Design review of a minibinder against the Ammonifex FeoA family protein

An arginine stands out on the chosen face of this target, a FeoA family protein from Ammonifex. It sits in a loop just past an exposed strand edge, with a small nonpolar patch beside it. The binder is an 85-residue miniprotein. All structures and changes in binding described here come from computation, not from experiment.

Target sequence: MGEELVSLDRLAPGSSGVVVAVQGEARERLLDLGMVEGTTVEVARQGDPTLYRLRGYLLALRKSDACRVLVREVRNEKGSYRSLGR

Starting binder sequence: SEEEKKEEFMKEVKEEILKLFKEYGVPVSAKELGVHFSHDISPKEQRETLKEQFYELVKKYKGAKEIKKKIEKIVDKPFKEVFLQ

This is the structural model for those sequences.
């Protein structure tokens, strides 16, 4: 019960998350773009749109779409994000 | 169709950018140049996003100013010029 999910748009630059769910009307489209449950997504470059790295390519999403993607934050090698995402 | 023309434009841009980076000795993998865009991102925003991505890739290499200007020329090409050339 101590797990925390964050929306993809709140994932910090340089951090990664594993897709848990994709919500809303954009679900089908985001699945076609590669936002599939179990996929690891990294924030490559924050902005509007933000560039995400997944499955060997970059995907640009606006915050309005990124907020529909729920991820479980993955521990960084440096460890600092573990305390923020858990 | 318009979507096929957009795909061809992106392919041509990627190929020209790879050639440019090779000319200037900027190491890059093709996966760093391929950007997919959600449907709600306009062509103008797509071009700006591509330029920003390519600028980031070159900012630490010699000749970055010259490379950035050539990136602008490649990315800002009118859609129809890409298919007519």
């Amino acid at each position: 019960m101590g797990e925390e999910l964050v929306s993809l748009d709140r994932l910090a630059p340089g951090s990664s998350g594993v897709v848990v769910a994709v919500q809303g009307e954009a679900r089908e489209r985001l699945l076609d773009l590669g936002m599939v449950e179990g996929t690891t997504v990294e924030v490559a470059r924050q902005g509007d749109p933000t560039l995400y790295r997944l499955r060997g390519y970059l995907l640009a999403l606006r915050k309005s779409d990124a907020c529909r993607v729920l991820v479980r934050e993955v521990r960084n090698e440096k460890g600092s994000y573990r305390s923020l995402g858990r | 169709s318009e979507e096929e023309k957009k795909e061809e434009f992106m392919k041509e841009v990627k190929e020209e950018i790879l050639k440019l980076f090779k000319e200037y000795g900027v190491p890059v993998s093709a996966k760093e140049l391929g950007v997919h865009f959600s449907h709600d991102i306009s062509p103008k925003e797509q071009r700006e996003t591509l330029k920003e991505q390519f600028y980031e890739l070159v900012k630490k290499y010699k000749g970055a100013k010259e490379i950035k200007k050539k990136i602008e020329k490649i990315v800002d090409k009118p859609f129809k010029e890409v298919f007519l050339q």

The arginine is the target's R62, and in the starting model it forms salt bridges with the binder's D40 and E45. The binder's G34, H36 and S38 make backbone hydrogen bonds with the target's L58 and A60, pairing the two proteins strand to strand. The binder's second helix lies across the target's L51 and R45. Each step makes one or more swaps in the reference, which is the best binder so far and initially the starting design.

Step 1. The swaps are I41→V + E52→R. The binder's I41, in the loop after its strand, packs against target residues P49, A60 and R62, while E52, on the second helix, forms a salt bridge with the target's R45. For binding to the target, the pair is predicted to be severely detrimental. The variant has no dependable bound position, so its contacts cannot be read. Valine may underfill the patch and arginine may repel R45, but the two effects cannot be separated.

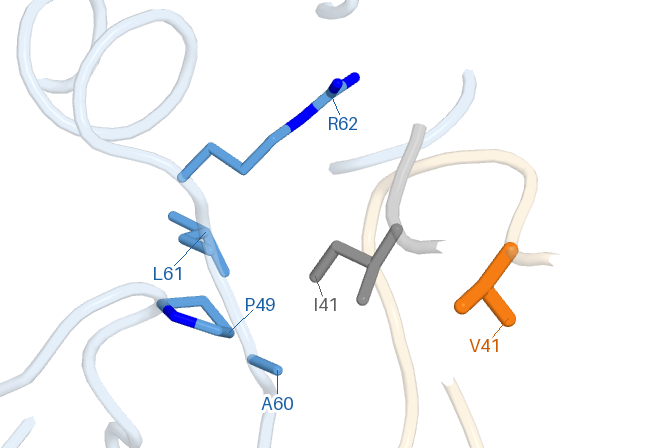
I41→V near target residues P49, A60, L61 and R62, with the old side chain in gray, the new one in orange and the target's residues in blue. In every panel, a dashed line is a polar contact in that particular model; the text follows the consensus of the predictions, so the two can differ.

Step 2. I41→L + E52→I revisits the same packing contact at the target's P49, A60 and R62 and the same salt bridge to its R45. Relative to the reference, the pair makes the predicted interaction far weaker. Again no trustworthy complex emerges. Leucine keeps the volume of isoleucine but branches differently, and isoleucine at 52 has no charge to offer R45. Either the altered shape or the missing ion pair could be responsible.

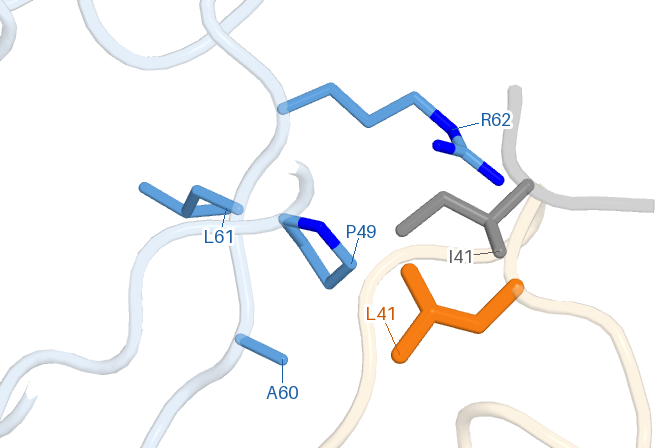
I41→L beside the target's P49, A60, L61 and R62.

Step 3. S38→Q changes the binder residue just past the strand, whose backbone hydrogen-bonds to the target's A60. The swap proves very harmful to modelled binding, and the binder can no longer be placed with confidence. Glutamine could in principle make the same backbone bond, so the known contacts do not explain the loss. A small serine may simply fit more easily where the two backbones run close together.

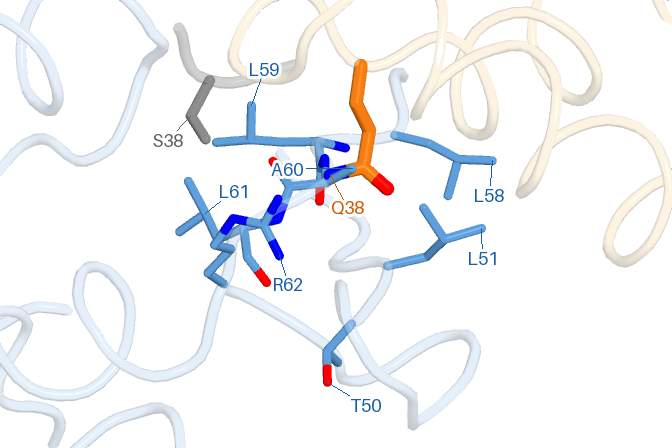
S38→Q, with the variant laid onto the earlier design's pose, near the target's L58, L59, A60, L61 and R62.

Step 4. In F37→Y + I41→V, both original residues rest on the target's A60: F37 from the binder's strand, and I41 from the loop, where it also meets the target's P49 and R62. With these swaps, the binder's predicted hold loosens drastically. No reliable arrangement is found. Adding a hydroxyl and removing a methyl group could each spoil a close nonpolar fit. I41→V also appears in step 1, which makes it a suspect without isolating it.

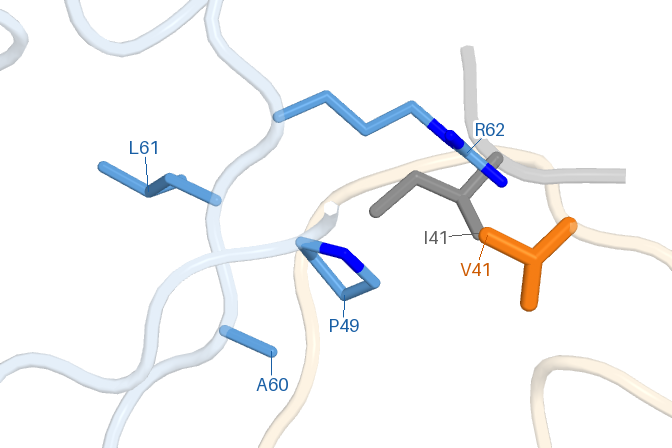
I41→V with target residues P49, A60, L61 and R62.

Step 5. F37→Y + H39→F alters the ring on the target's A60 together with the binder's loop histidine, which both lies against and hydrogen-bonds to the target's R29. The combination is expected to be highly detrimental to binding. Its docking is too uncertain to inspect. Phenylalanine cannot reproduce the histidine's side-chain hydrogen bonding, although F37→Y, shared with step 4, is an equally plausible cause.

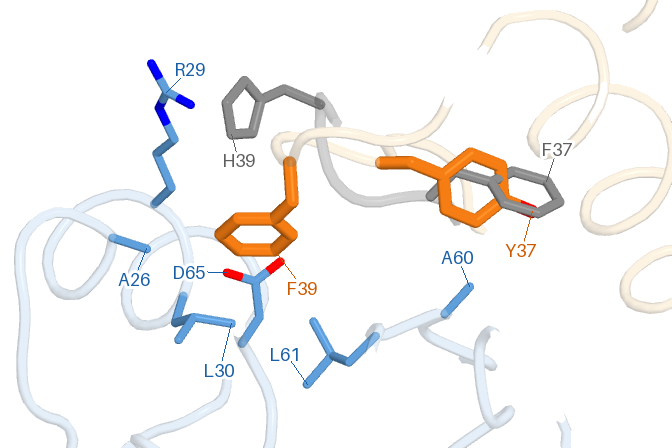
H39→F and F37→Y near the target's R29, L30, A60 and L61.

Step 6. E32→D shortens an acidic side chain in the loop before the binder's strand, where the glutamate only grazes the target's L58. Relative to the reference, the swap makes the computed interaction stronger. D32 forms a salt bridge with the target's R53, adding an anchor at the end of the strand pairing opposite R62. The shorter side chain probably presents its charge better in this setting. E32→D is carried into the new reference.

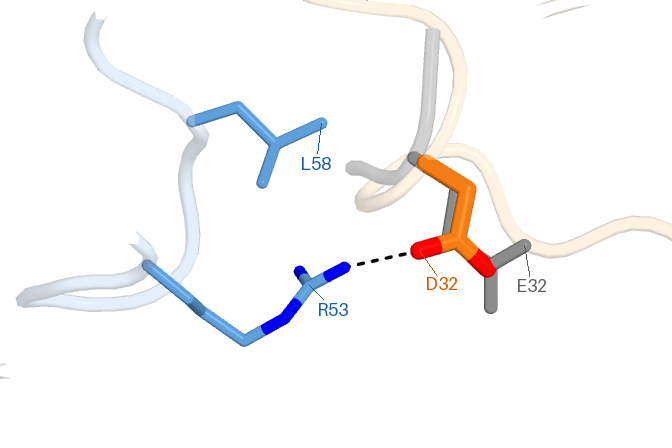
E32→D beside the target's R53 and L58.

Step 7. E45→Y replaces the glutamate on the binder's second helix that forms a salt bridge with the target's R62. For predicted binding, the swap is very harmful. Y45 lies against R62, and the binder's T49 gains contact with the target's P49, but the binder's D40 loses its salt bridge, backbone hydrogen bond and packing with R62. This suggests that E45 does double duty, matching the arginine's charge and holding it where D40 can reach it.

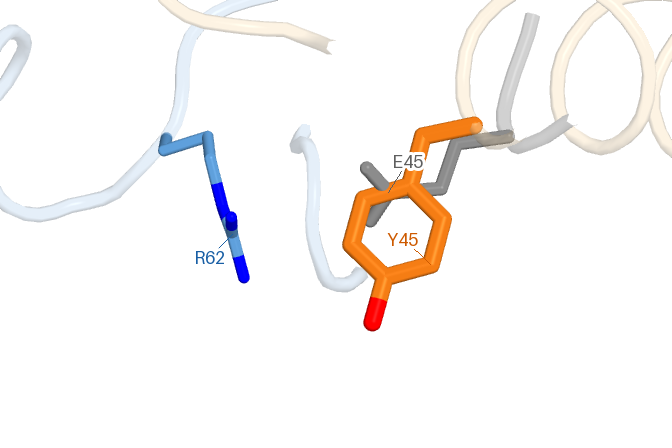
E45→Y next to the target's R62.

Step 8. S38→D puts a short acid in place of the binder's serine, whose backbone pairs with the target's A60. With this swap, the modelled hold on the target loosens sharply. No convincing bound structure results. Being close to the target's D65 and L61 could be costly for a carboxylate, but neutral glutamine fares badly too, so charge cannot be the whole account of this position.

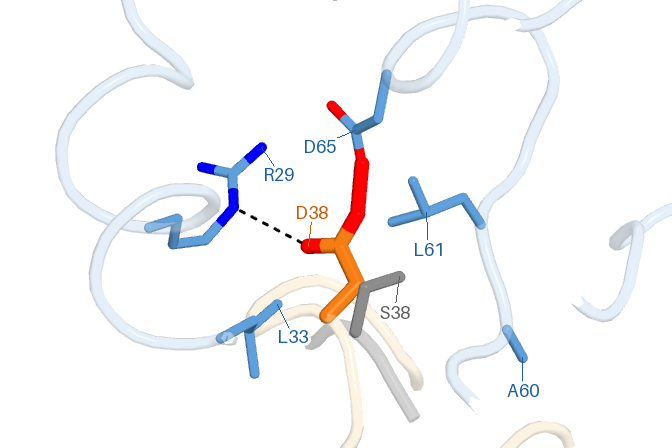
S38→D among the target's R29, L33, A60, L61 and D65.

Step 9. The swaps are G34→N + Q53→H. In the current reference, G34 on the binder's strand makes only faint contact with the target's L58, and Q53 on the second helix packs against the target's L51 and L58. For binding, the pair is predicted to be beneficial. N34 rests on the target's Y57 and restores the backbone hydrogen bond to L58 seen in the starting model, while the binder's K31 regains contact with the target's G56. H53 keeps the glutamine's partners. A side chain at 34 plausibly steadies the strand pairing, though neither swap is tested alone. Both join D32 in the reference.

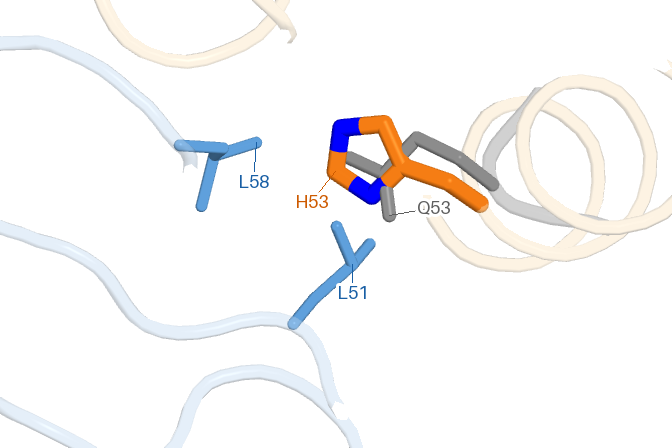
Q53→H against the target's L51 and L58.

Step 10. E45→F puts a purely nonpolar ring in place of the binder's glutamate that pairs with the target's R62. Relative to the reference, it makes the expected interaction much weaker. F45 packs on R62, and the binder's D40 again loses its salt bridge and backbone hydrogen bond to that residue. Since tyrosine and phenylalanine behave alike, a ring against this arginine appears to be a poor substitute for a negative charge.

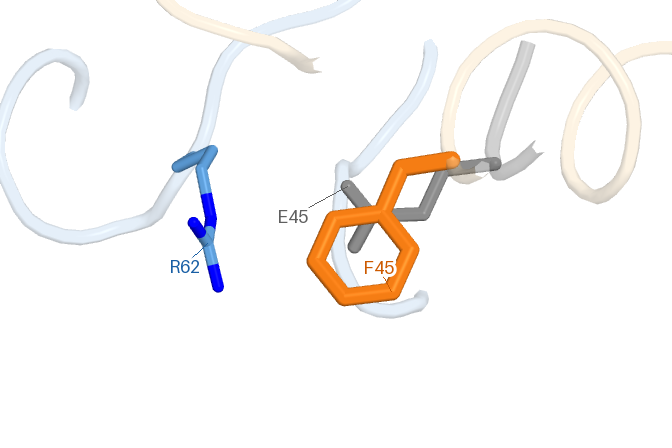
E45→F next to the target's R62.

Step 11. S42→G removes a binder loop side chain that just brushes the target's R62. For modelled binding, the swap is inconsequential. G42 makes no persistent contact with the target, so the serine probably contributes little despite lying between I41 and E45. The reference keeps S42.

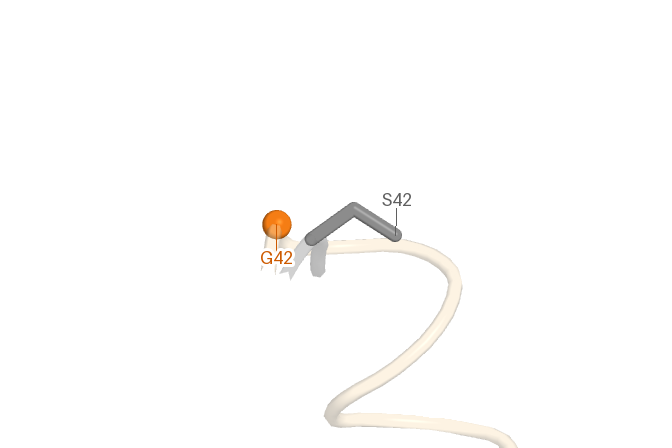
S42→G, with no target residue close enough to be drawn.

Step 12. D32→E + N34→G returns two binder positions to their starting residues while keeping H53. D32 holds the salt bridge to the target's R53, and N34 packs on the target's Y57 and hydrogen-bonds to the backbone of its L58. With these swaps, the predicted hold loosens. All of those contacts disappear, leaving E32 and G34 only skimming L58. This end of the strand pairing seems to matter, and H53 does not make up for it, but the loss cannot be divided between the swaps.

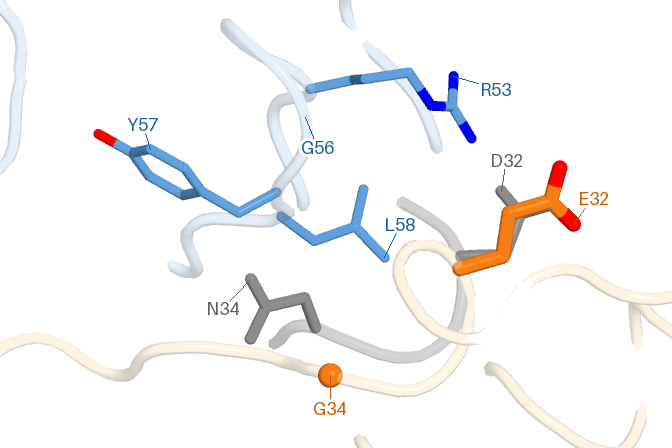
N34→G and D32→E near the target's R53, G56, Y57 and L58.

Step 13. F37→W enlarges the ring on the binder's strand that covers the target's A60. For binding, the swap is computed to be about neutral. W37 keeps that contact, and the binder's S38 now also touches the target's L61. The position evidently has room for a larger aromatic, so bulk alone is unlikely to explain the tyrosine variants of steps 4 and 5. The reference keeps F37.

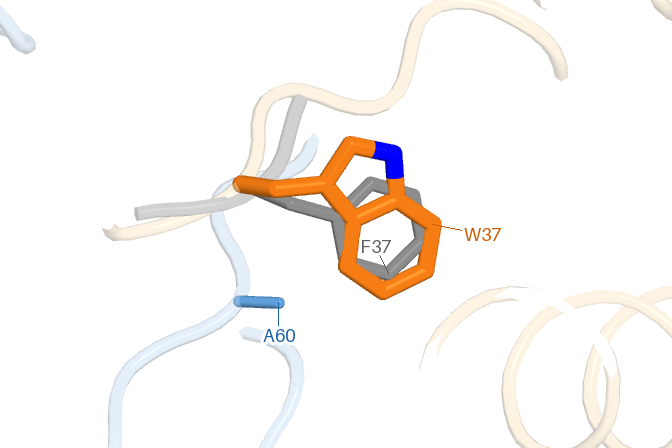
F37→W over the target's A60.

Step 14. I41→K replaces the binder's isoleucine that nestles among the target's P49, A60 and R62. Relative to the reference, the swap makes the predicted interaction far weaker. The variant cannot be docked with any certainty. Lysine brings a positive charge to a nonpolar patch beside an arginine, and it lacks the branched shape of isoleucine. Together with the valine and leucine variants, this lone swap suggests a position that is particular about fit.

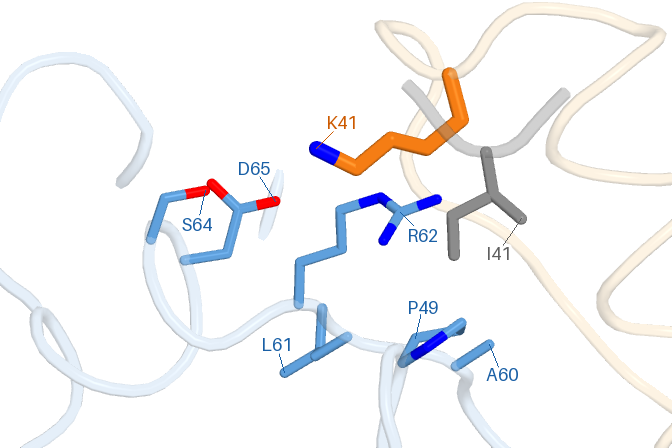
I41→K near the target's P49, A60, R62 and D65.

Step 15. In S38→Y + T49→V, the binder's serine makes the backbone bond to the target's A60, and its helix threonine packs on the target's L51. The pair is harmful to modelled binding, though less so than the earlier swaps at 38. Y38 keeps the backbone bond and spreads over the target's R29, L30, L33, L61 and D65, while V49 touches the target's P49 as well as L51. These broader contacts do not explain the decline, which could come from either swap. Tyrosine can be accommodated at 38, so size alone does not account for steps 3 and 8.

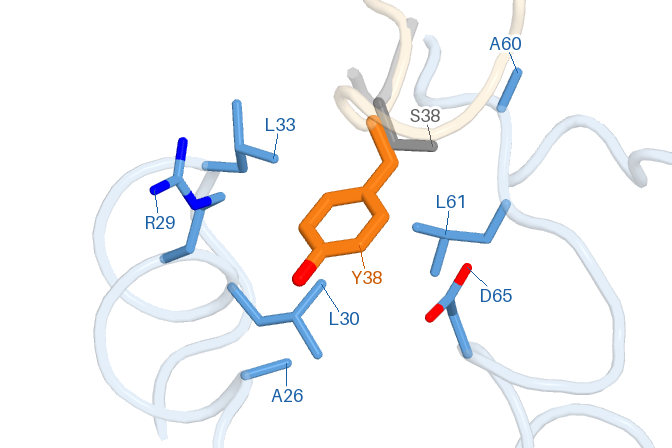
S38→Y among the target's R29, L30, L33, A60, L61 and D65.

Step 16. The swaps are D32→E + E48→R. The binder's D32 forms the salt bridge with the target's R53, and E48, on the second helix, has no lasting contact with the target. With these swaps, the predicted hold tightens. R48 hydrogen-bonds to the backbone of the target's D48, and E32 keeps the bridge to R53, unlike in step 12, perhaps because N34 is present. The binder's V35 and H53 lose contact with the target's L58, and its T49 leaves the target's L51. An arginine reaching toward an acidic target residue is a plausible source of the gain, but it is not isolated. Both swaps are kept.

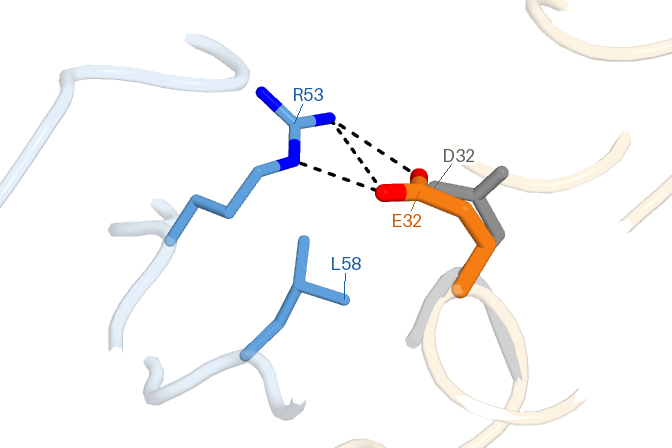
D32→E beside the target's R53 and L58.

The design from step 16 is the best overall. It differs from the start by G34→N + E48→R + Q53→H, with position 32 back at glutamate. It is predicted to bind far better than the starting design, and its interface is modelled with confidence.

Final binder sequence: SEEEKKEEFMKEVKEEILKLFKEYGVPVSAKELNVHFSHDISPKEQRRTLKEHFYELVKKYKGAKEIKKKIEKIVDKPFKEVFLQ

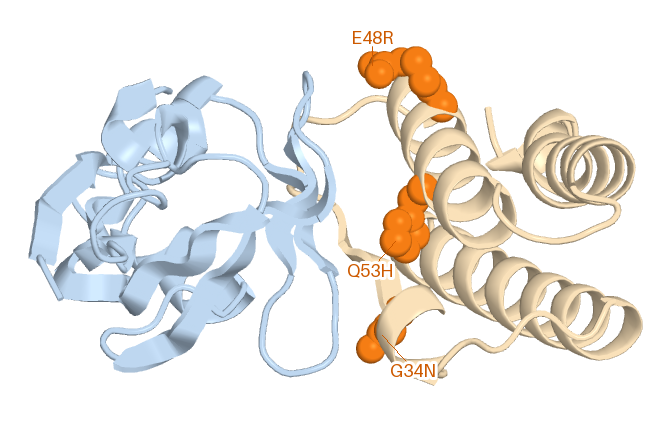
The whole final complex, with the target in pale blue, the binder in pale orange and the side chains that differ from the start as orange spheres.

The predictions favor a binder that pairs its backbone with the target's L58 and A60 through positions 34, 36 and 38. Along that stretch they favor asparagine at 34 against the target's Y57, phenylalanine or tryptophan at 37 over its A60, and serine at 38. The binder's H39, which meets the target's R29, is worth keeping, though it is never changed alone. Around the target's R62, the preferred arrangement is isoleucine at 41 with acids at 40 and 45, while the serine at 42 appears dispensable.

Farther out, the best models place an acid at 32 against the target's R53, glutamates at 52 and 56 against its R45, arginine at 48 toward the backbone of its D48, and histidine at 53 on its L51. The predictions argue most clearly against aromatics at 45, lysine at 41, and glutamine or aspartate at 38. Other replacements at 41, tyrosine at 37 or 38, and loss of the acid at 52 also call for caution, although that evidence comes only from paired swaps.